The target is an HTH cro/C1-type domain-containing protein from Clostridia: MKNRIAEYRKKAGMSQDQLSKKIGISRPYLSDIERGIKIPGAIIVKKICNILKTNFEALFFTEDVHYSEHILLKTAGRER

The starting binder is a nanobody (VHH): QVKLEESGGGSVQTGGSLRLTCAASGRISEDMDFGWFRQAPGKEREFVSGIHWGFPFTGYADSVKGRFTISRDNAKNTVDLQMNSLKPEDTAIYYCAAGRPGHDMYDAKYYAYWGQGTQVTVSS

A model of the two together, with the target as the first chain:
Amino acid sequence: MKNRIAEYRKKAGMSQDQLSKKIGISRPYLSDIERGIKIPGAIIVKKICNILKTNFEALFFTEDVHYSEHILLKTAGRER
Amino acid sequence: QVKLEESGGGSVQTGGSLRLTCAASGRISEDMDFGWFRQAPGKEREFVSGIHWGFPFTGYADSVKGRFTISRDNAKNTVDLQMNSLKPEDTAIYYCAAGRPGHDMYDAKYYAYWGQGTQVTVSS
Repeated sequence: MKNRIAEYRKKAGMSQDQLSKKIGISRPYLSDIERGIKIPGAIIVKKICNILKTNFEALFFTEDVHYSEHILLKTAGRER
Repeated sequence: QVKLEESGGGSVQTGGSLRLTCAASGRISEDMDFGWFRQAPGKEREFVSGIHWGFPFTGYADSVKGRFTISRDNAKNTVDLQMNSLKPEDTAIYYCAAGRPGHDMYDAKYYAYWGQGTQVTVSS
């Protein structure tokens, strides 16, 4: 799950420790979310948007076009 | 509250396909997660796949990536798991679960509502 959470967090002047405390999750778990390793529950997504004063679309750059383009390129024989 | 009922389980041979359906009733909201978990004999219950009710995110265990596809139909209040290229290792009781995980979508303890399970058996 590709996202811009770390980008928005840094623009807001927050460390991972500060943001994780505001969300109510561990710092290692926030790190996994920011790196796209883990998918947070919907309620956590909502909290992140509220705290970082942004919306889902701005944070999560995983539009259907991106996934479809990647799959399409692979299917059409284009190199990644 | 939320009630969940699984269907679509059964027996298939290796390489076969099954489609599981979770029918949900009750109060369902956009901040909820739905998940498929499974438990094989002698093993702990494990996460298979999850989906947000309100956001376009899905998650998969590494063992099922590329073979299983989770989907939802908000109008019908259903969550489906399409299981392709089935292996004997996929043999288990499959459970639908729903909740509001305040943590990892993969962690079963944060799901408050559970179905009774449906058996999937994959023979060699």

The site on the target centres on the loop from I37 to G41. Around it lie M1 and the helical residues Y29, D32, I33, A42 to K46, F56 and F60. The nanobody meets G41 and A42 with CDR1 and CDR2, covers the hydrophobic patch around F56 with CDR2, and reaches Y29 and the loop with CDR3. Numbering is sequential along each chain and follows no antibody scheme.

All structures and effects here come from computation, and none was measured in an experiment. Each round mutates the best design so far, called the parent sequence, and is compared with it.

Problem: Binder H52, in CDR2, hydrogen-bonds to the backbone of target P40 and A42. In CDR3, D104 contacts target Y29 and forms a salt bridge with K38, while Y106 grazes the target loop. What do H52→Q, D104→N and Y106→L do together?

Solution: They are predicted to destabilize the complex, and no reliable pose emerges. Losing the salt bridge may contribute, but the mutations cannot be judged separately.

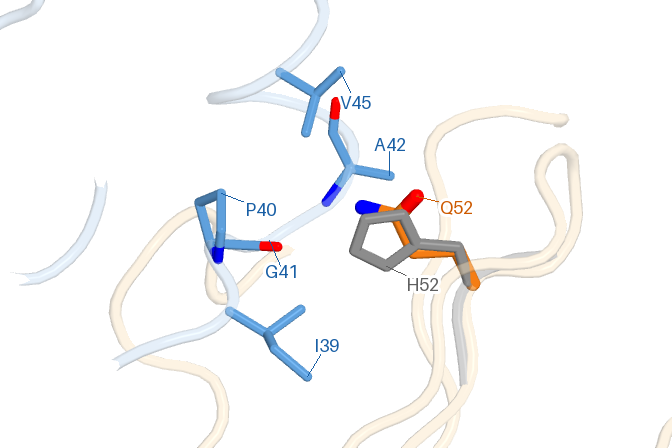
H52→Q overlaid on the parent's pose, with the old side chain gray, the new one orange, and target I39 to A42 and V45 blue. Here and below, any dashes link polar atoms that lie close in one sampled model; only those that persist from model to model count as bonds in the text.

Problem: What if D104→W alone replaces the binder's acid beside target Y29 and K38?

Solution: This too is predicted to destabilize the complex, so the starting design remains the parent sequence. The pose is uncertain. In these surroundings, the large ring may fail to repay the lost charge pairing.

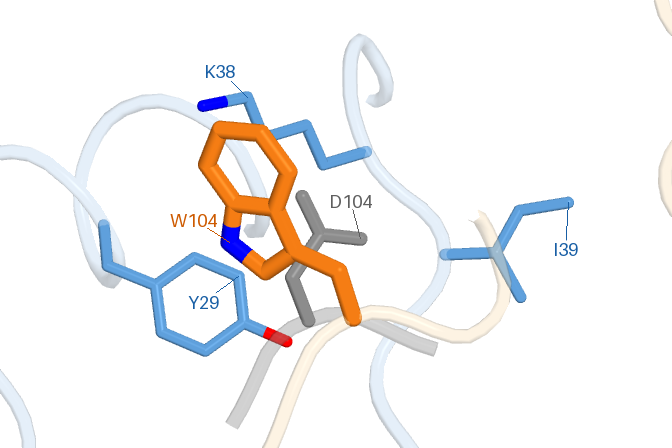
D104→W beside target Y29, K38 and I39.

Problem: Now D104→W comes with H52→T and Y106→D, again replacing the binder's partners for target K38 and the P40 and A42 backbone, along with the tyrosine at the loop's edge. How does this combination fare?

Solution: It is predicted to stabilize the complex greatly and becomes the parent sequence. Binder W104 nestles against target Y29, I33, K38, P40 and I44, T52 rests on target A42, and D106 hydrogen-bonds to the backbone of target I39. Elsewhere, binder D31 gains a salt bridge to target K46, framework F47 reaches target I39, and F57 reaches target P40, though H103 loses its hydrogen bond to target Y29. Since tryptophan alone is unfavorable, the mutations appear to depend on one another, perhaps because the smaller residues let the ring settle into its hydrophobic niche.

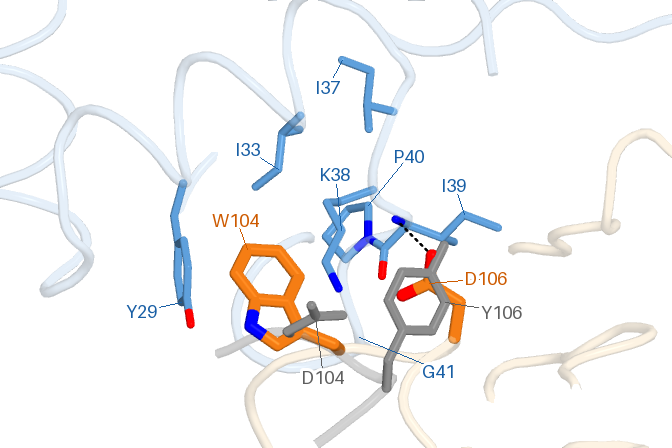
D104→W and Y106→D with target Y29, I33 and I37 to G41.

Problem: Binder F55, in CDR2, lies against target A42, V45, K46 and F56. What follows from F55→W?

Solution: Strong destabilization is predicted, with no dependable placement of the nanobody. The space probably fits a phenyl ring better than the larger indole.

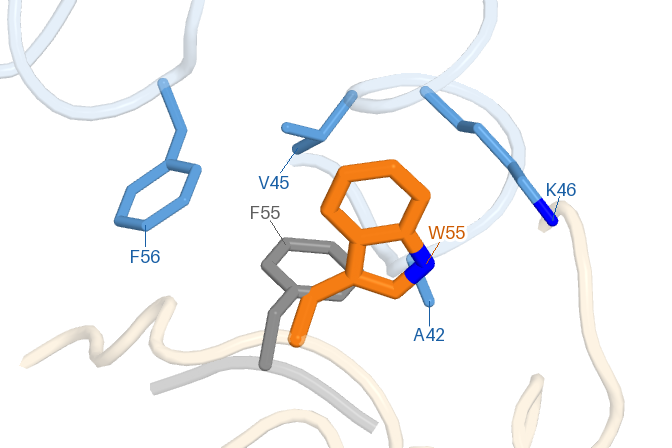
F55→W among target A42, V45, K46 and F56.

Problem: In CDR3, P101 touches target I43, W104 fills the niche by target Y29, and M105 lies on target I39 and pairs with its backbone. What about P101→G, W104→Y and M105→F?

Solution: The trio is predicted to destabilize the complex severely. There is no trustworthy pose, and this round alone cannot assign the blame.

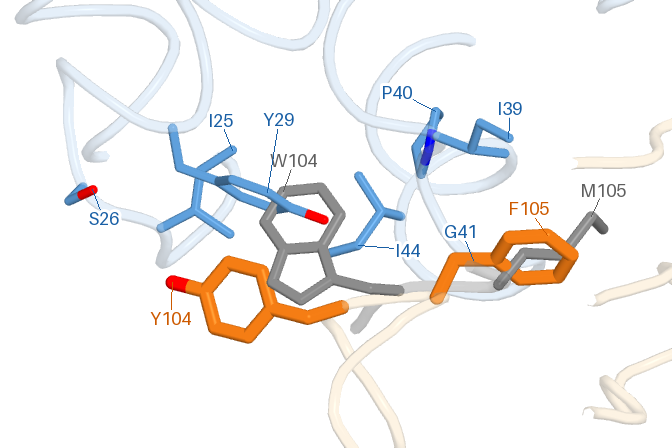
W104→Y and M105→F near target Y29, I39 to G41 and I44.

Problem: Binder T52 touches target A42, H103 pairs with the backbone of target G41, and W104 sits against target Y29 and I33. How does the aliphatic set T52→L, H103→L and W104→I perform?

Solution: A large destabilization is predicted, and the binding geometry is unresolved. Branched isoleucine may be a poor substitute for a flat ring, although either leucine could also be responsible.

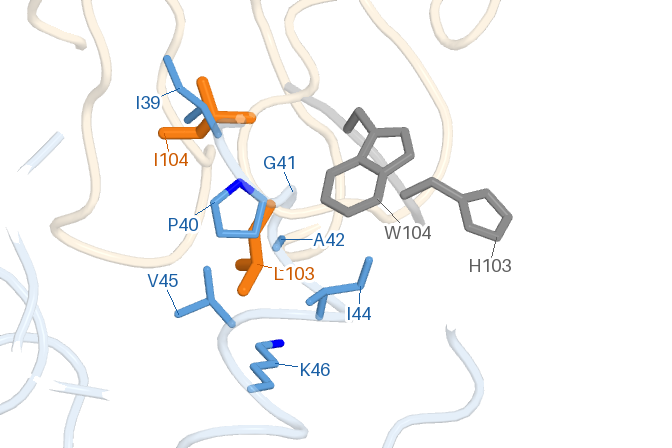
W104→I and H103→L overlaid on the parent's pose, with target I39 to A42 and I44 to K46.

Problem: Binder M105 meets target I39 through both packing and a backbone hydrogen bond. What does M105→F do by itself?

Solution: It is predicted to destabilize the complex sharply, leaving no credible pose. A rigid ring may disturb backbone pairing that flexible methionine permits. This mutation could be enough to explain the earlier trio that contains it.

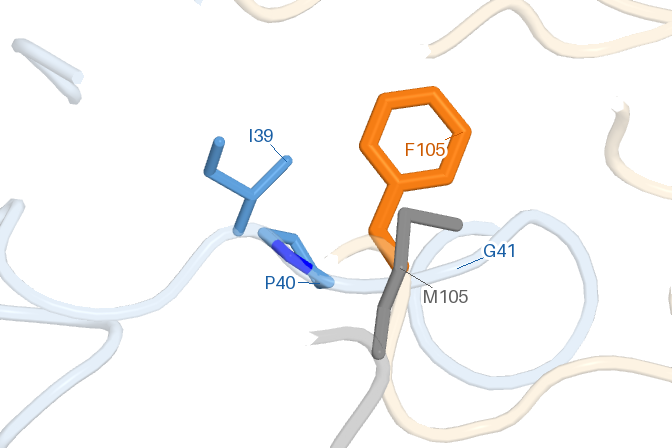
M105→F next to target I39, P40 and G41.

Problem: Binder F57, in CDR2, spans target M1, I39, P40, V45, F56 and F60. Binder G59 skims target M1 and I39, and G102 skims target G41, I43 and I44. What comes of F57→V, G59→S and G102→L?

Solution: Together they are predicted to destabilize the complex greatly, and the model finds no firm arrangement. Valine probably underfills the patch, while side chains in place of the glycines may crowd the interface.

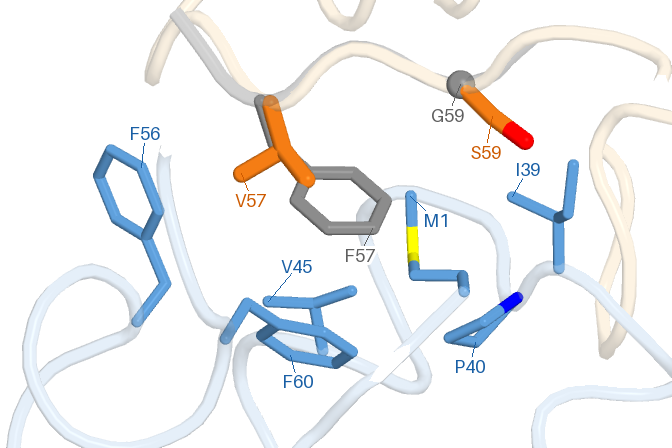
F57→V and G59→S overlaid on the parent's pose, with target M1, I39, P40, V45, F56 and F60.

Problem: Binder W104 contacts target Y29, I33, K38, P40 and I44. What is the effect of W104→F?

Solution: The mutation is predicted to stabilize the complex and is carried forward. F104 keeps those contacts except the one with target P40. The contacts do not explain the gain, but a compact, wholly nonpolar ring may fit the niche more easily.

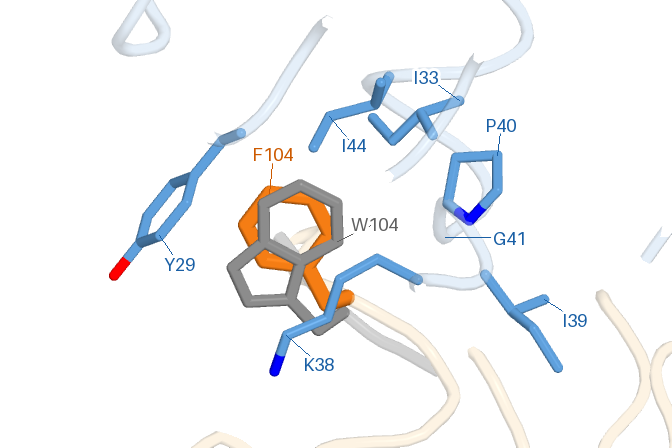
W104→F with target Y29, I33, K38 to G41 and I44.

Problem: In this parent sequence, binder P101 only brushes target I43. What happens with P101→G alone?

Solution: Stabilization is predicted, and glycine joins the parent sequence. Its backbone hydrogen-bonds to the backbone of target A42, I43 and I44, at the start of a helix. Removing proline's ring probably frees CDR3 to cap that helix end. The same mutation appears in an earlier unfavorable trio, so a combination can hide a useful change.

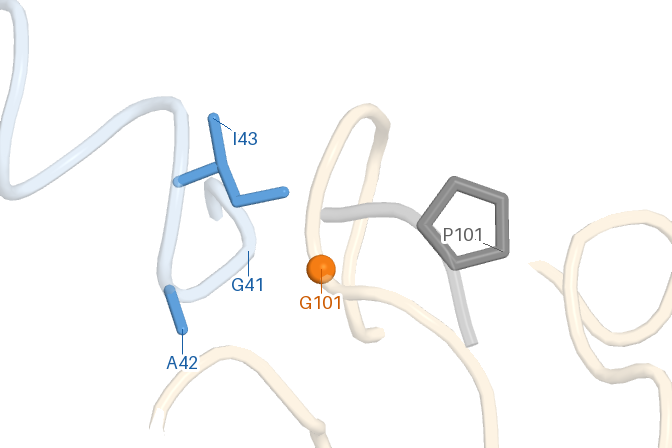
P101→G by target G41, A42 and I43, with the old binder overlaid on the new pose.

Problem: Binder F55 leans on target A42, V45, F56 and the positively charged K46. How does F55→E fare?

Solution: It is predicted to destabilize the complex strongly. The glutamate finds no lasting contact, the pose shifts, and binder P56 leaves target F56. Nonpolar coverage seems to matter more here than a possible charge pair.

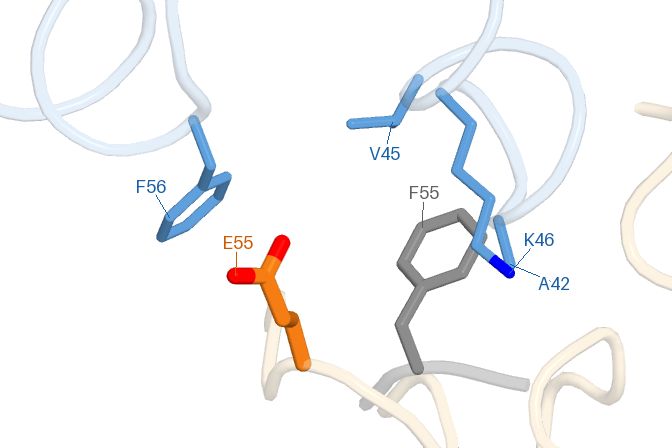
F55→E with target A42, V45, K46 and F56.

Problem: And what if F55→H puts a polar ring into the binder at that same largely hydrophobic spot?

Solution: Again the prediction is a large destabilization. Histidine touches target F56 and hydrogen-bonds to target E57, but gives up A42, V45 and K46. Binder P56 also loses target F56, and binder F57 loses target P40. The new bond apparently cannot make up for the lost packing.

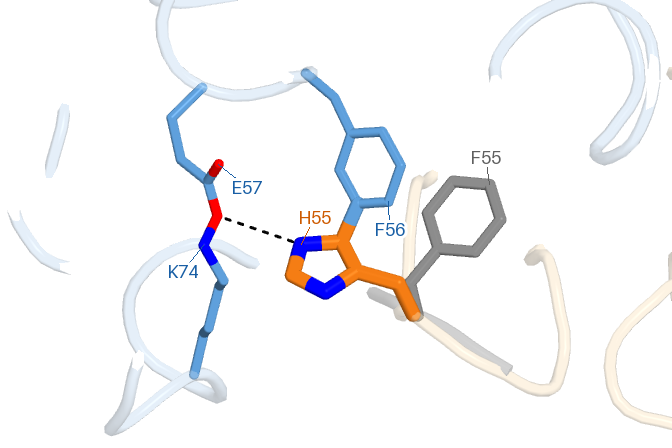
F55→H near target F56, E57 and K74, with the old binder overlaid on the new pose.

Problem: Binder F57 bridges target loop residues I39 and P40 and the patch of M1, V45, F56 and F60. What does F57→I change?

Solution: The complex is predicted to be much less stable. Isoleucine retains only target M1, V45 and F60. Binder D106 gains a salt bridge with target K38 but loses its packing there and its hydrogen bond to target I39, which binder F47 also leaves. Hydrophobicity alone seems insufficient without the ring's reach.

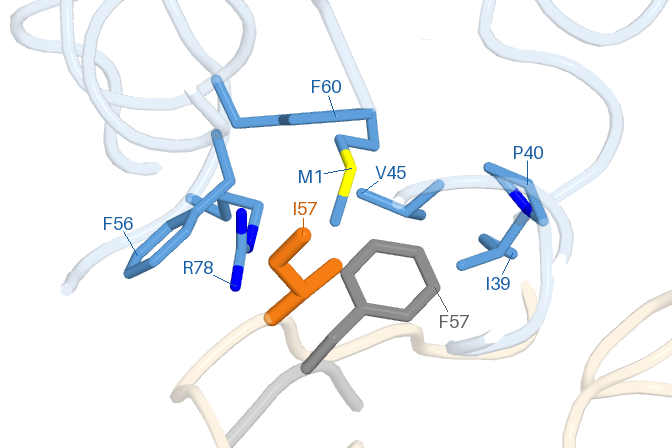
F57→I among target M1, I39, P40, V45, F56 and F60.

Problem: Binder R100, in CDR3, makes only glancing contact with target I43. What results from R100→W?

Solution: Predicted stability is essentially unchanged, and the parent sequence keeps arginine. Tryptophan makes no persistent contact with the target, suggesting that this side chain contributes little to the interface.

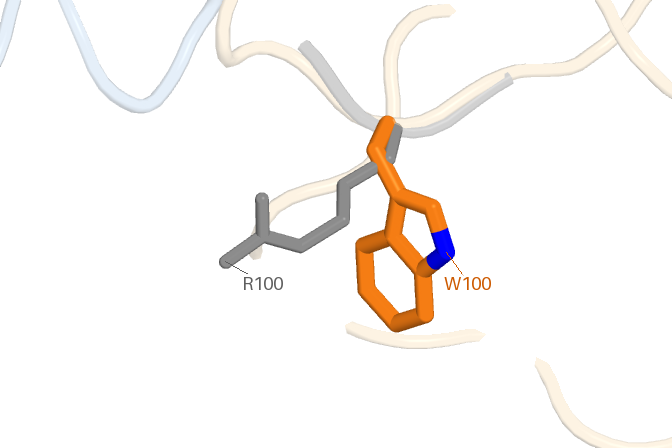
R100→W, with the old binder overlaid on the new pose and no target residue close enough to draw.

Problem: Binder D33, in CDR1, touches target G41 and hydrogen-bonds to the backbone of A42. Binder F57 covers the patch by target F56, and F104 contacts target Y29, I33 and K38. What do D33→T, F57→N and F104→W do?

Solution: They are predicted to destabilize the complex heavily, and no pose is well supported. Given the isoleucine result, losing the F57 ring is a likely cause, although this round does not isolate it.

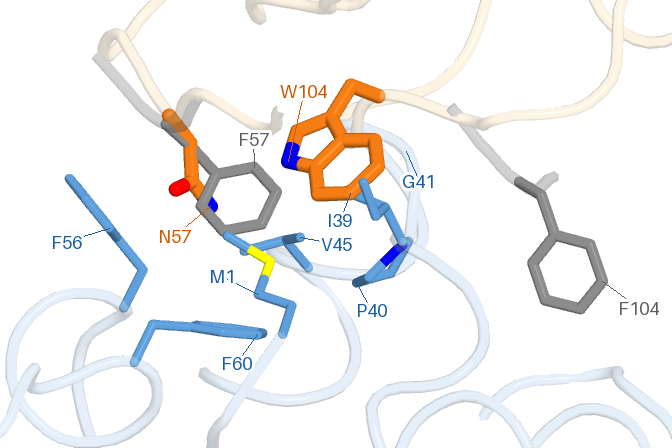
F57→N and F104→W overlaid on the parent's pose, with target M1, I39 to G41, V45, F56 and F60.

Problem: What if D33→F alone replaces the binder's aspartate at target G41 and A42?

Solution: Severe destabilization is predicted, with no convincing pose. A small carboxylate suits the exposed backbone NH groups at the start of a helix. Phenylalanine's ring cannot make the same hydrogen bond and is probably too bulky.

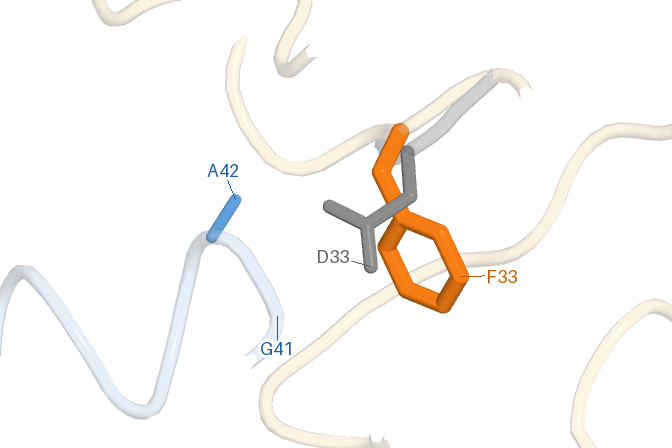
D33→F overlaid on the parent's pose beside target G41 and A42.

Problem: Binder G59 lies just within reach of target M1 and I39. How does G59→D turn out?

Solution: This mutation is predicted to destabilize the complex greatly, leaving the nanobody's position in doubt. It may force a charge into a tight, nonpolar space. Even a residue with little contact can matter, perhaps by leaving room.

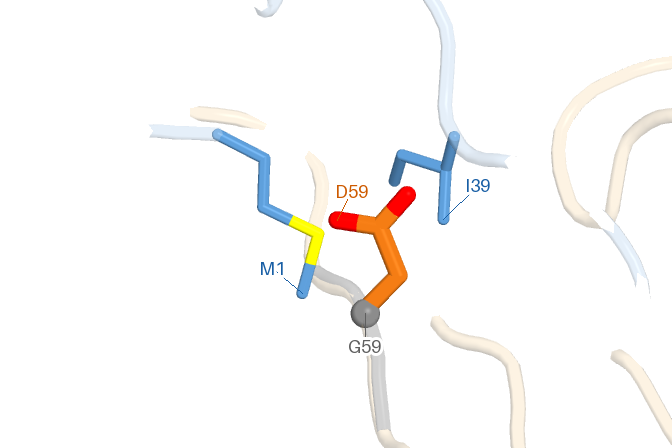
G59→D overlaid on the parent's pose beside target M1 and I39.

Problem: Binder P56 rests on target F56, R100 brushes target I43, and G102 grazes target Y29, I43 and I44. What is the outcome of P56→V, R100→E and G102→P?

Solution: The set is predicted to destabilize the complex strongly. Binder V56 hardly reaches target F56, and E100 has no steady partner. P102 packs against target I43, but binder G101 loses its backbone bonds to target A42, I43 and I44. Proline may bend CDR3 out of its capping shape, though the other mutations could share the cost.

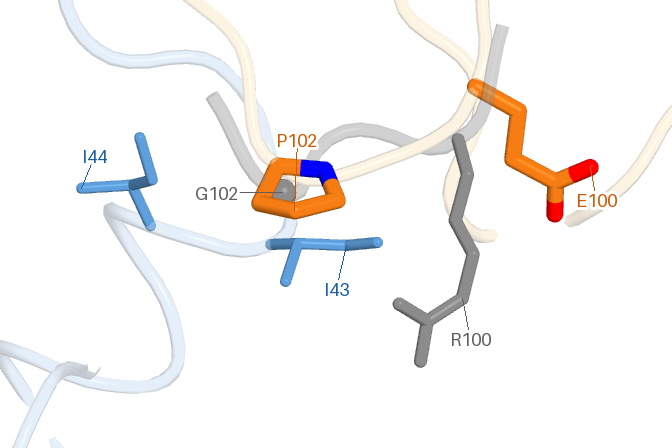
G102→P and R100→E near target I43 and I44.

The best design carries H52→T, P101→G, D104→F and Y106→D, and is predicted to form a far more stable complex than the starting nanobody: QVKLEESGGGSVQTGGSLRLTCAASGRISEDMDFGWFRQAPGKEREFVSGITWGFPFTGYADSVKGRFTISRDNAKNTVDLQMNSLKPEDTAIYYCAAGRGGHFMDDAKYYAYWGQGTQVTVSS

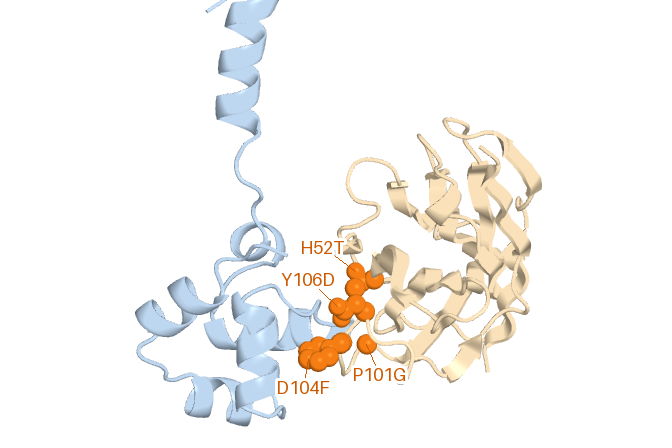
The whole final complex, with the target pale blue, the binder pale orange, and side chains that differ from the start as orange spheres.

Against this target, the predictions favor phenyl rings on the hydrophobic surfaces, with backbone hydrogen bonds between them. Binder F55 and F57, with P56 alongside, cover the patch around target V45 and F56. Binder F104 fills the niche by target Y29, I33 and K38, where a ring is favored only in designs that also have the smaller T52 and D106.

Along the target's backbone from I39 to I44, the favored binder offers aspartates at 33 and 106 and the main chain of G101, H103 and M105. Binder D31 adds a salt bridge to target K46 and F47 rests on target I39, while the side chain at 100 seems to matter little.

The predictions argue against polar or larger residues at binder position 55, smaller nonaromatic ones at 57, phenylalanine at 33 or 105, and an acid at 59. They favor glycine over proline at 101 and, less certainly, at 102, probably so that CDR3 can follow the target's backbone closely.